The target is a protein from the archaeal family Sulfolobaceae that contains a fluoroacetyl-CoA-specific thioesterase-like domain. The binding site spans several helices and strands, mixing hydrophobic patches with charged side chains.

Here is the target sequence, which may be one domain of the full protein: MIVKVGESLEKTFIVKPEHSASAVSSGAVNVLSTPIMIAFMEDVSFTLAQKYLEKGKTTVGYHVDVKHLAPAPIGSEVRVKSTLIEINGKKLKFKVEAYYKDKKIGEGIHERVIVDTDEFMKRVNE

The starting design is a 76-residue minibinder that meets the site mainly through helices 1 and 3: GLSPAFKFEMMALAQSAGTAQEMFDFVQQLLKKVKSKKDKQEVHIYFMSYFLVKFGPEENPEVYEKFKKLHEEVNQ

Folding the sequences together gives this model.
């Protein structure tokens, strides 16, 4: 692995109607749901890690500790940034942040573990 | 609530799915192991959220309909 602490990646997502609290969970409000915001953060963290991994390796998420700080309405452009802040063996820790305009709407920690893809899939299928 | 070991299995299966249909099959497989309505809702919410971000409903309209029907079922 050649990724270094401090590497980051940012992606922009458009909040669609299917991303709302009413569509995904039992919420009644037409704003970005917490589970989708977390899924955006996981996607960016995965993409960041994958850029630097050798063929045959991938990462699996195993921990999310995120606060949803403010709403983002349907139609919003949400910018999600993941920064690698710690490497401990095969374990990677990311700082994740989400923004709507200049307002931080979410932040937290996400952890992933590096695994051999084929070996991992064999264990999952057993 | 869902145990830490179950949550790891749930996250691993969702991430391992190569197609939207495989992801839906995995959520159905896991729901057979879950007892409470609240826990079933948590599993479904995780998989539906991951499906929407990884695969998307526009490219996978048939699977999206299946997830929406499952949403109704787990909330009954």
């Amino acid at each position: 692995m050649i990724v270094k602490v401090g590497e980051s990646l940012e992606k922009t997502f458009i909040v669609k109607p299917e991303h709302s609290a009413s569509a995904v969970s039992s919420g009644a409000v037409n704003v970005l749901s917490t589970p989708i915001m977390i899924a955006f953060m996981e996607d960016v963290s995965f993409t960041l890690a994958q850029k630097y991994l050798e063929k045959g390796k991938t990462t699996v998420g195993y921990h999310v500790d995120v606060k949803h700080l403010a709403p983002a309405p349907i139609g919003s452009e949400v910018r999600v940034k993941s920064t690698l802040i710690e490497i401990n063996g095969k374990k990677l820790k990311f700082k994740v942040e989400a923004y709507y305009k200049d307002k931080k709407i979410g932040e937290g920690i996400h952890e992933r573990v590096i695994v051999d893809t084929d070996e991992f899939m064999k264990r999952v299928n057993e | 609530g869902l145990s830490p070991a179950f949550k790891f299995e749930m996250m691993a299966l969702a991430q391992s799915a190569g197609t939207a249909q495989e992801m839906f099959d995995f959520v159905q497989q896991l729901l057979k192991k879950v007892k409470s309505k609240k826990d079933k809702q948590e599993v479904h919410i995780y998989f539906m959220s991951y499906f929407l971000v990884k695969f998307g409903p526009e490219e996978n309209p048939e699977v999206y309909e299946k997830f929406k029907k499952l949403h109704e079922e787990v909330n009954q």

Nothing here has been measured at the bench: structures and effects on binding are all computed. Each candidate adds a mutation to the parent, the best design so far, and is compared with it.

## Y46F

Imagine a candidate that differs from the starting design only by Y46F. How does its affinity compare? It is predicted to be lower.

Y46, on binder helix 3, just grazes target E42. Phenylalanine lacks the hydroxyl that could hydrogen bond with that acid, which may explain the loss, though its own placement is uncertain. Y46 stays.

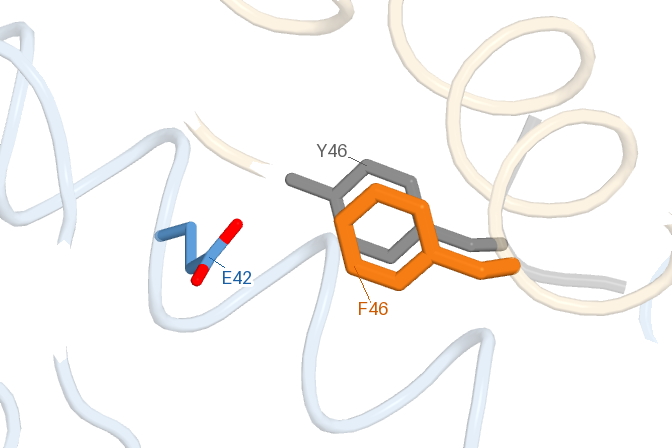
Y46F beside target E42, with the old side chain in gray, the new one in orange and the target in blue. These views use one predicted model apiece and draw its polar contacts as dashes; a bond that most other predictions lack is treated as absent in the text.

## Y50K

Before Y50K goes on the order sheet, does it hurt binding? No, it is predicted to help.

Y50, on binder helix 3, only brushes target E42, whereas lysine forms a salt bridge with it. The charge pairing seems to outweigh a shift at binder Q15, which leaves target V60 and the G61 backbone for target F46. This candidate becomes the parent.

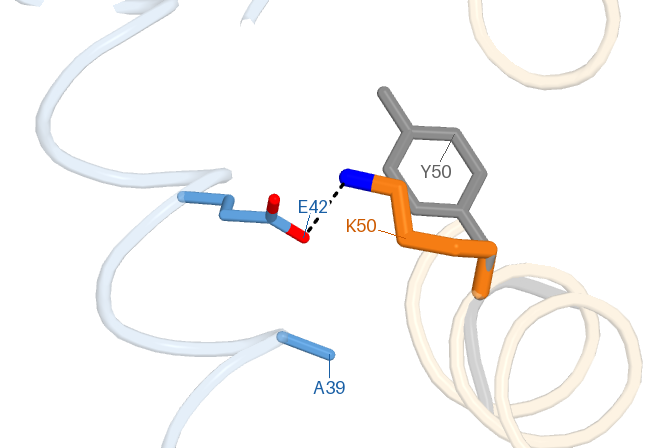
Y50K with target A39 and E42.

## Q15D

Does Q15D compromise binding? It doesn't; modelled binding is far stronger.

Q15, on binder helix 1, rests against target F46 and hydrogen bonds to R112. The shorter, negatively charged aspartate instead sits against target V60, hydrogen bonds to the G61 backbone and forms a salt bridge with R112. Binder A12, Y46 and S49 also gain packing against target V60, E42 and I36, respectively, suggesting that both helices seat better. D15 is carried forward.

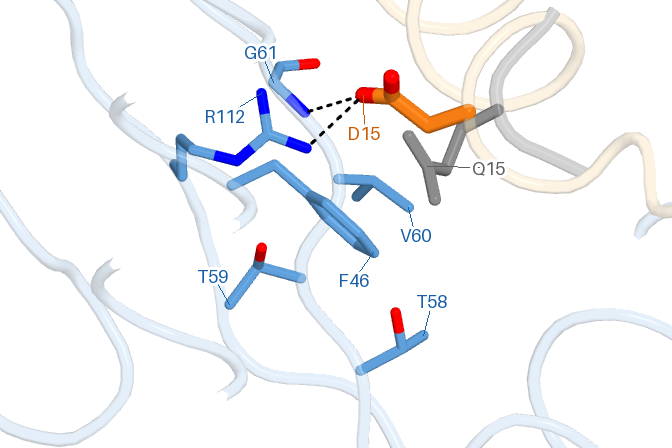
Q15D with target F46, T58, T59, V60, G61 and R112.

## H71N

Does H71N leave the candidate binding better or worse than the parent? Neither; the predictions are about equal.

H71, on binder helix 4, lies against S25 in a target loop, while asparagine only skims target V24. The histidine contact probably contributes little. The parent keeps H71.

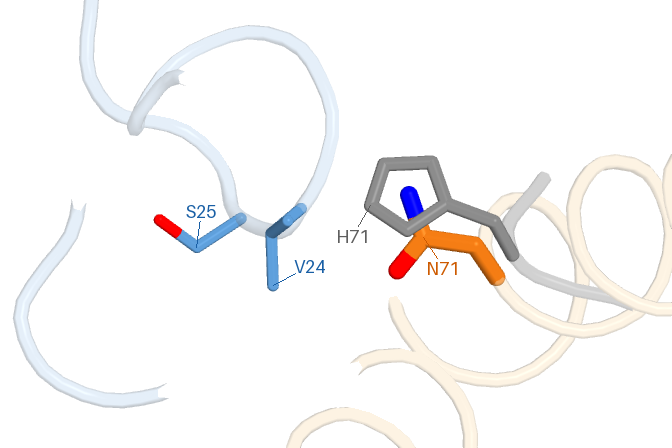
H71N with target V24 and S25.

## A12S

Does A12S raise, lower or preserve binding? It is expected to preserve it.

A12, on binder helix 1, nestles against target V60 and F120. Serine keeps only the F120 contact, but it is nearly as small as alanine, which may be why its polarity is tolerated. A12 stays.

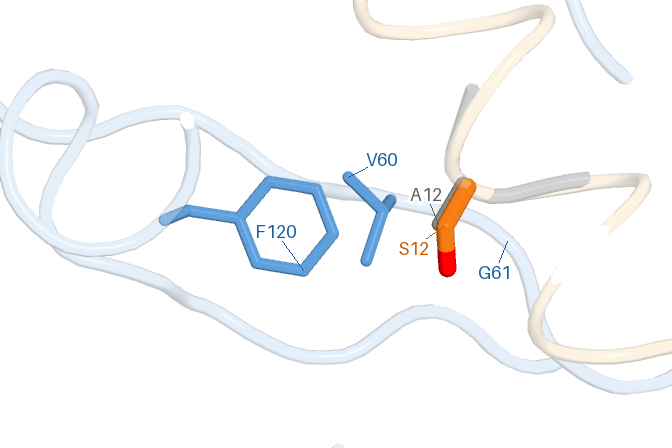
A12S with target V60, G61 and F120.

## F8D

Does F8D make a better or a worse binder? A far worse one, by prediction.

The ring of F8, on binder helix 1, covers target V60 and Y62. Aspartate reaches only Y62 and puts a charge on a largely hydrophobic surface, probably the main cost. Binder S16 also loses target M121. New packing by binder M11 against target H63 and V64, and by binder K50 against target E42, does not compensate. F8 stays.

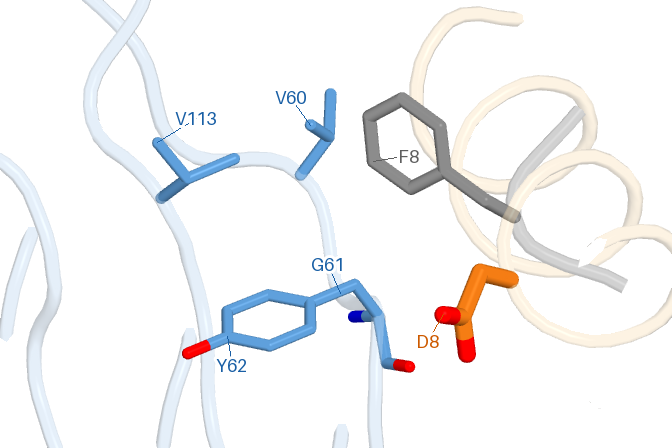
F8D with target V60, G61, Y62 and V113.

## P57A

If a candidate differs from the parent only by P57A, how does its affinity compare? The computed affinity is higher.

Position 57 lies in a binder loop, and both proline and alanine touch target E18, so the contacts don't explain the gain. Freeing the backbone from proline's ring might let the loop relax. A57 joins the parent.

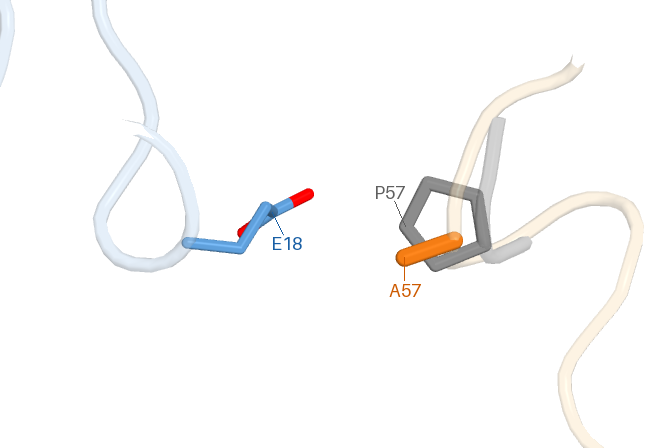
P57A with target E18.

## V53L

Would ordering V53L cost any binding? Yes, predicted binding suffers badly.

V53, on binder helix 3, fits among target I36, A39, F40 and D43. Leucine loses I36 and reaches target F13 while keeping the others. Both side chains are hydrophobic, so shape is the likely problem: compact, branched valine seems to fit where longer leucine does not. Binder K50 no longer sits near the like charge of target R112, but that does not rescue the candidate. V53 stays.

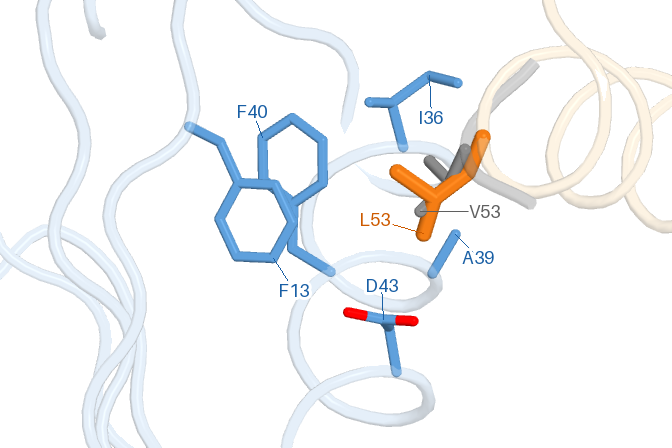
V53L with target F13, I36, A39, F40 and D43.

## K50Y

Is binding compromised by K50Y, which restores the starting residue? Yes, it is predicted to weaken.

Binder K50 forms a salt bridge with target E42, although it also lies near the positive target R112. Tyrosine removes that possible repulsion but merely leans against E42. The salt bridge appears to be worth more, now with D15 and A57 in the binder too. K50 stays.

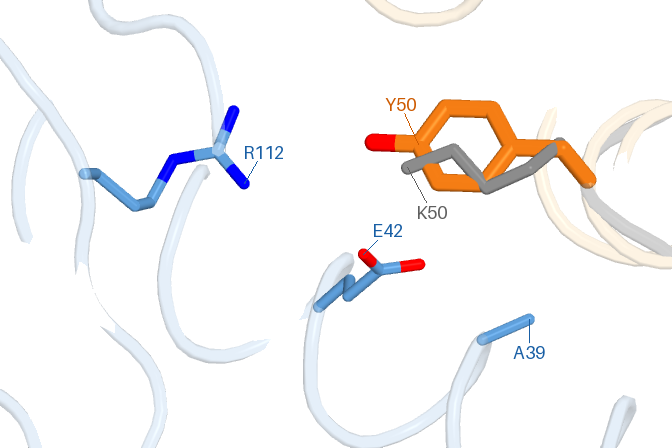
K50Y with target A39, E42 and R112.

## D15E

With D15E, does the candidate bind better or worse than the parent? Worse, as modelled.

Glutamate keeps aspartate's hydrogen bond to the target G61 backbone and its salt bridge with R112. However, it loses target V60 and brings its negative charge close to target E42. Binder F8, Y46 and S49 also lose packing against target V60, E42 and I36, respectively. An extra methylene seems too much for this space, and D15 stays.

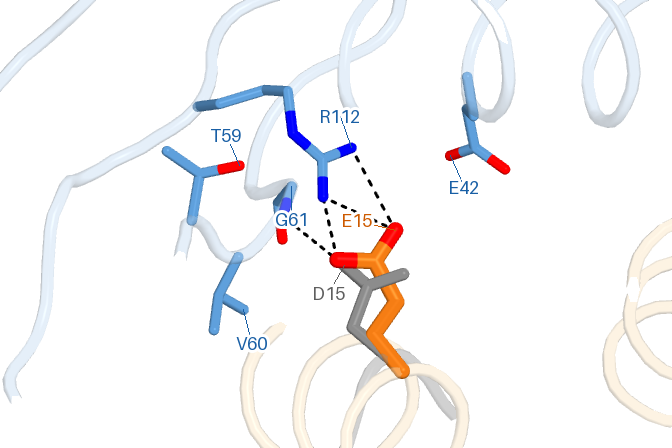
D15E with target E42, T59, V60, G61 and R112.

## I45K

Is binding raised, lowered or preserved by I45K? The prediction is that it is lowered.

I45, on binder helix 3, sits against target S25 and P35, and lysine keeps only P35. A flexible side chain whose charge finds no partner is probably a poor substitute for isoleucine's branched hydrophobic surface. The parent keeps I45.

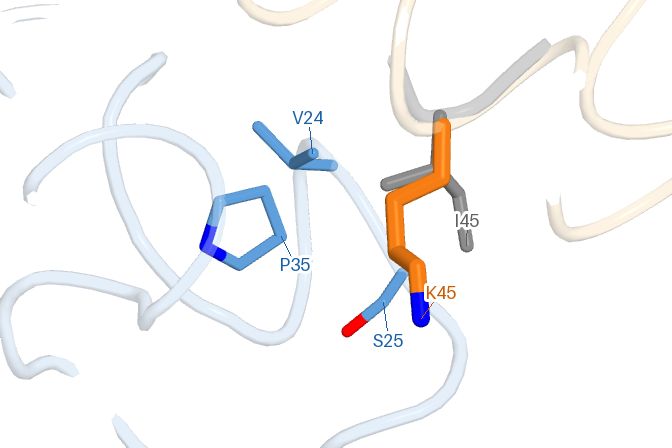
I45K with target V24, S25 and P35.

## S16L

Does S16L turn the parent into a better or a worse binder? It is predicted to be a better one.

S16, on binder helix 1, touches only target M121. Leucine spreads across target V60, F120 and M121, and binder F8 now meets F120 as well. The larger, nonpolar side chain likely buries a hydrophobic patch that serine leaves partly open. L16 is carried forward.

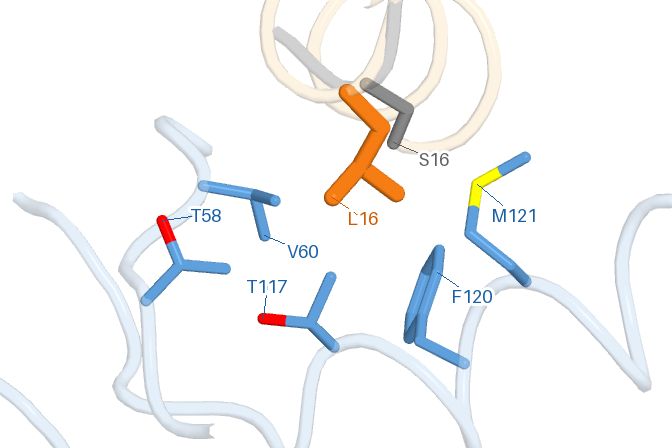
S16L with target T58, V60, T117, F120 and M121.

## K7L

Picture the parent with only K7L added. Where does its affinity land? The computed affinity is roughly unchanged.

Position 7 is on binder helix 1, but neither lysine nor leucine makes lasting contact with the target. Extra hydrophobicity presumably offers little without a surface to cover. K7 stays.

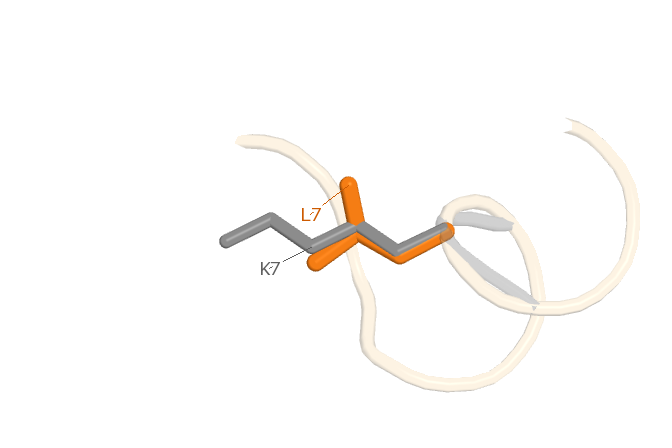
K7L, with no target residue close enough to be drawn.

## V53L alongside L16

Now that the parent carries L16, does V53L hurt binding? Yes, modelled binding suffers again, though the drop is less severe.

As before, leucine on binder helix 3 trades target I36 for F13 while keeping A39, F40 and D43. Seeing the same exchange in two parents supports a local preference for valine's shape. V53 stays.

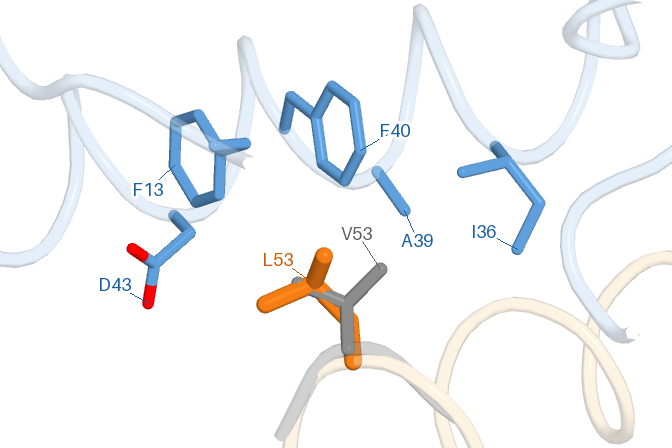
V53L with target F13, I36, A39, F40 and D43.

## D15T

Does D15T compromise binding? Yes, according to the prediction.

Threonine rests against target F46 and gives up aspartate's V60 contact, G61 backbone hydrogen bond and R112 salt bridge. Binder L16 and Y46 also lose packing against target V60 and E42, respectively, although binder K50 is no longer near target R112. Together with glutamine and glutamate, this suggests that the position needs both a negative charge and a short reach. D15 stays.

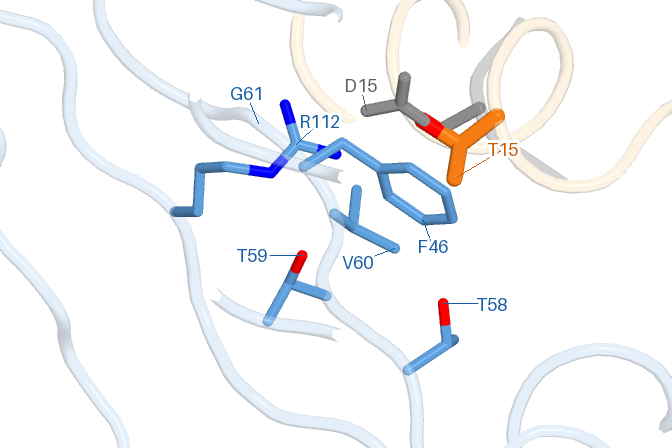
D15T with target F46, T58, T59, V60, G61 and R112.

## A12L

Does A12L leave binding better or worse than the parent's? It is expected to be worse.

Leucine touches target V60 and F120 just as alanine does, but binder F8 loses target V60 and V113, and binder Y46 loses its packing against target E42. Since small serine is tolerated here, the likely problem is bulk that crowds out neighbouring contacts. A12 stays.

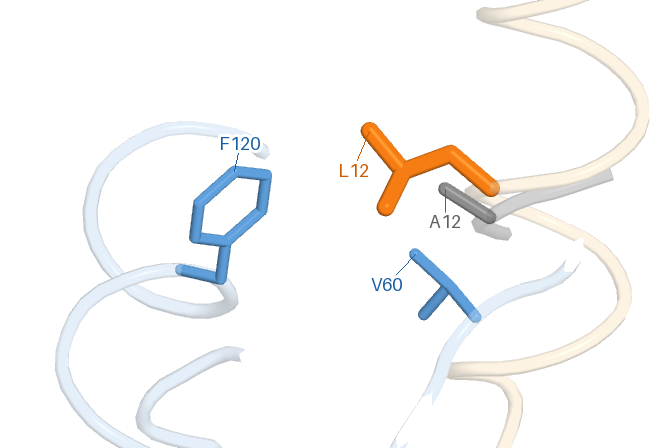
A12L with target V60 and F120.

## S49A

Will S49A raise binding, lower it or preserve it? Predicted binding is preserved.

S49, on binder helix 3, tucks against target P35 and I36, and alanine does the same. The serine hydroxyl therefore seems dispensable. With no clear gain, the parent keeps S49.

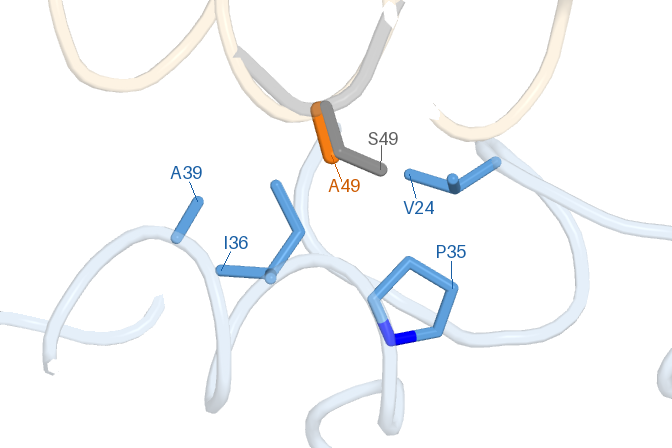
S49A with target V24, P35, I36 and A39.

## S49W

Is the S49W candidate a better or a worse binder? It is computed to be far worse.

Tryptophan keeps target P35 and I36 and extends to H19, V24 and S33, while binder E9 and L13 pick up target V124 and M121, respectively. But binder I45 loses target P35, and binder Y46 loses both its packing and its hydrogen bond with target E42. The large ring probably wedges helix 3 out of position, so touching more residues need not mean fitting better. S49 stays.

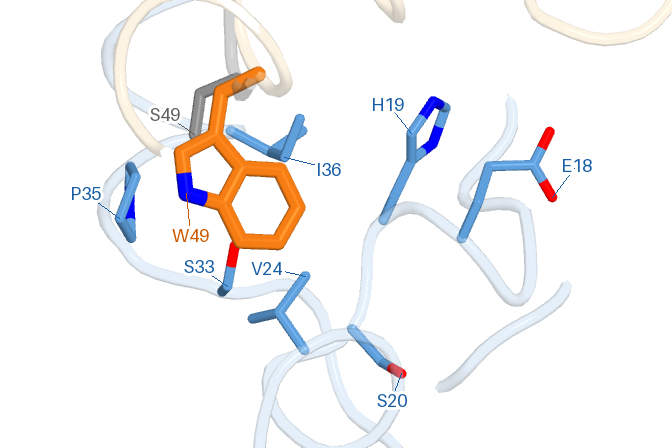
S49W with target E18, H19, S20, V24, S33, P35 and I36.

## What the predictions favor

The best design of the series is Q15D/S16L/Y50K/P57A, predicted to bind far better than the start, with a confidently modelled interface. Its sequence is: GLSPAFKFEMMALADLAGTAQEMFDFVQQLLKKVKSKKDKQEVHIYFMSKFLVKFGAEENPEVYEKFKKLHEEVNQ

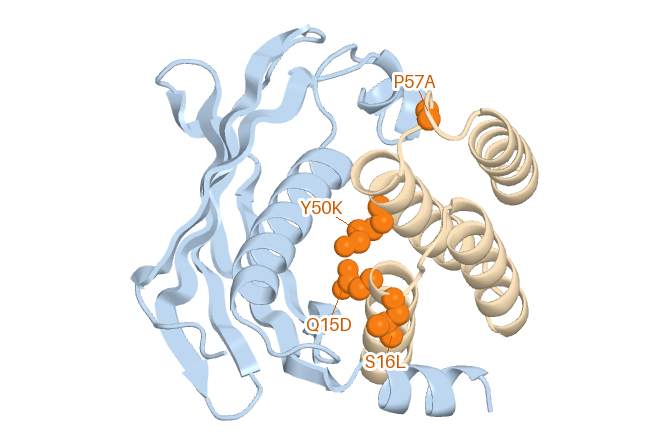
The whole final complex, with the target in pale blue, the binder in pale orange and the side chains that differ from the start as orange spheres.

On binder helix 1, the predictions favor hydrophobic cover beside a precisely placed charge. Aromatic F8 and aliphatic L16 together cover target V60, Y62, V113, F120 and M121, with a small residue, alanine or serine, between them at position 12. Aspartate at 15 engages target R112 and the G61 backbone, and outranks glutamine, glutamate and threonine.

On binder helix 3, they favor lysine at 50 and tyrosine at 46 as partners for target E42, hydrophobic isoleucine at 45, serine or alanine at 49, and compact valine at 53. In the following loop, alanine outranks proline at 57, for reasons the contacts leave open. The mutations tried at binder positions 7 and 71 make little predicted difference.

The things to avoid, by these predictions, are charges in place of the binder's hydrophobic residues at 8 and 45, loss of either salt bridge or of the Y46 hydroxyl, and extra bulk at 12, 15, 49 or 53. A larger side chain seems to pay off where there is open hydrophobic surface to cover, as at binder position 16.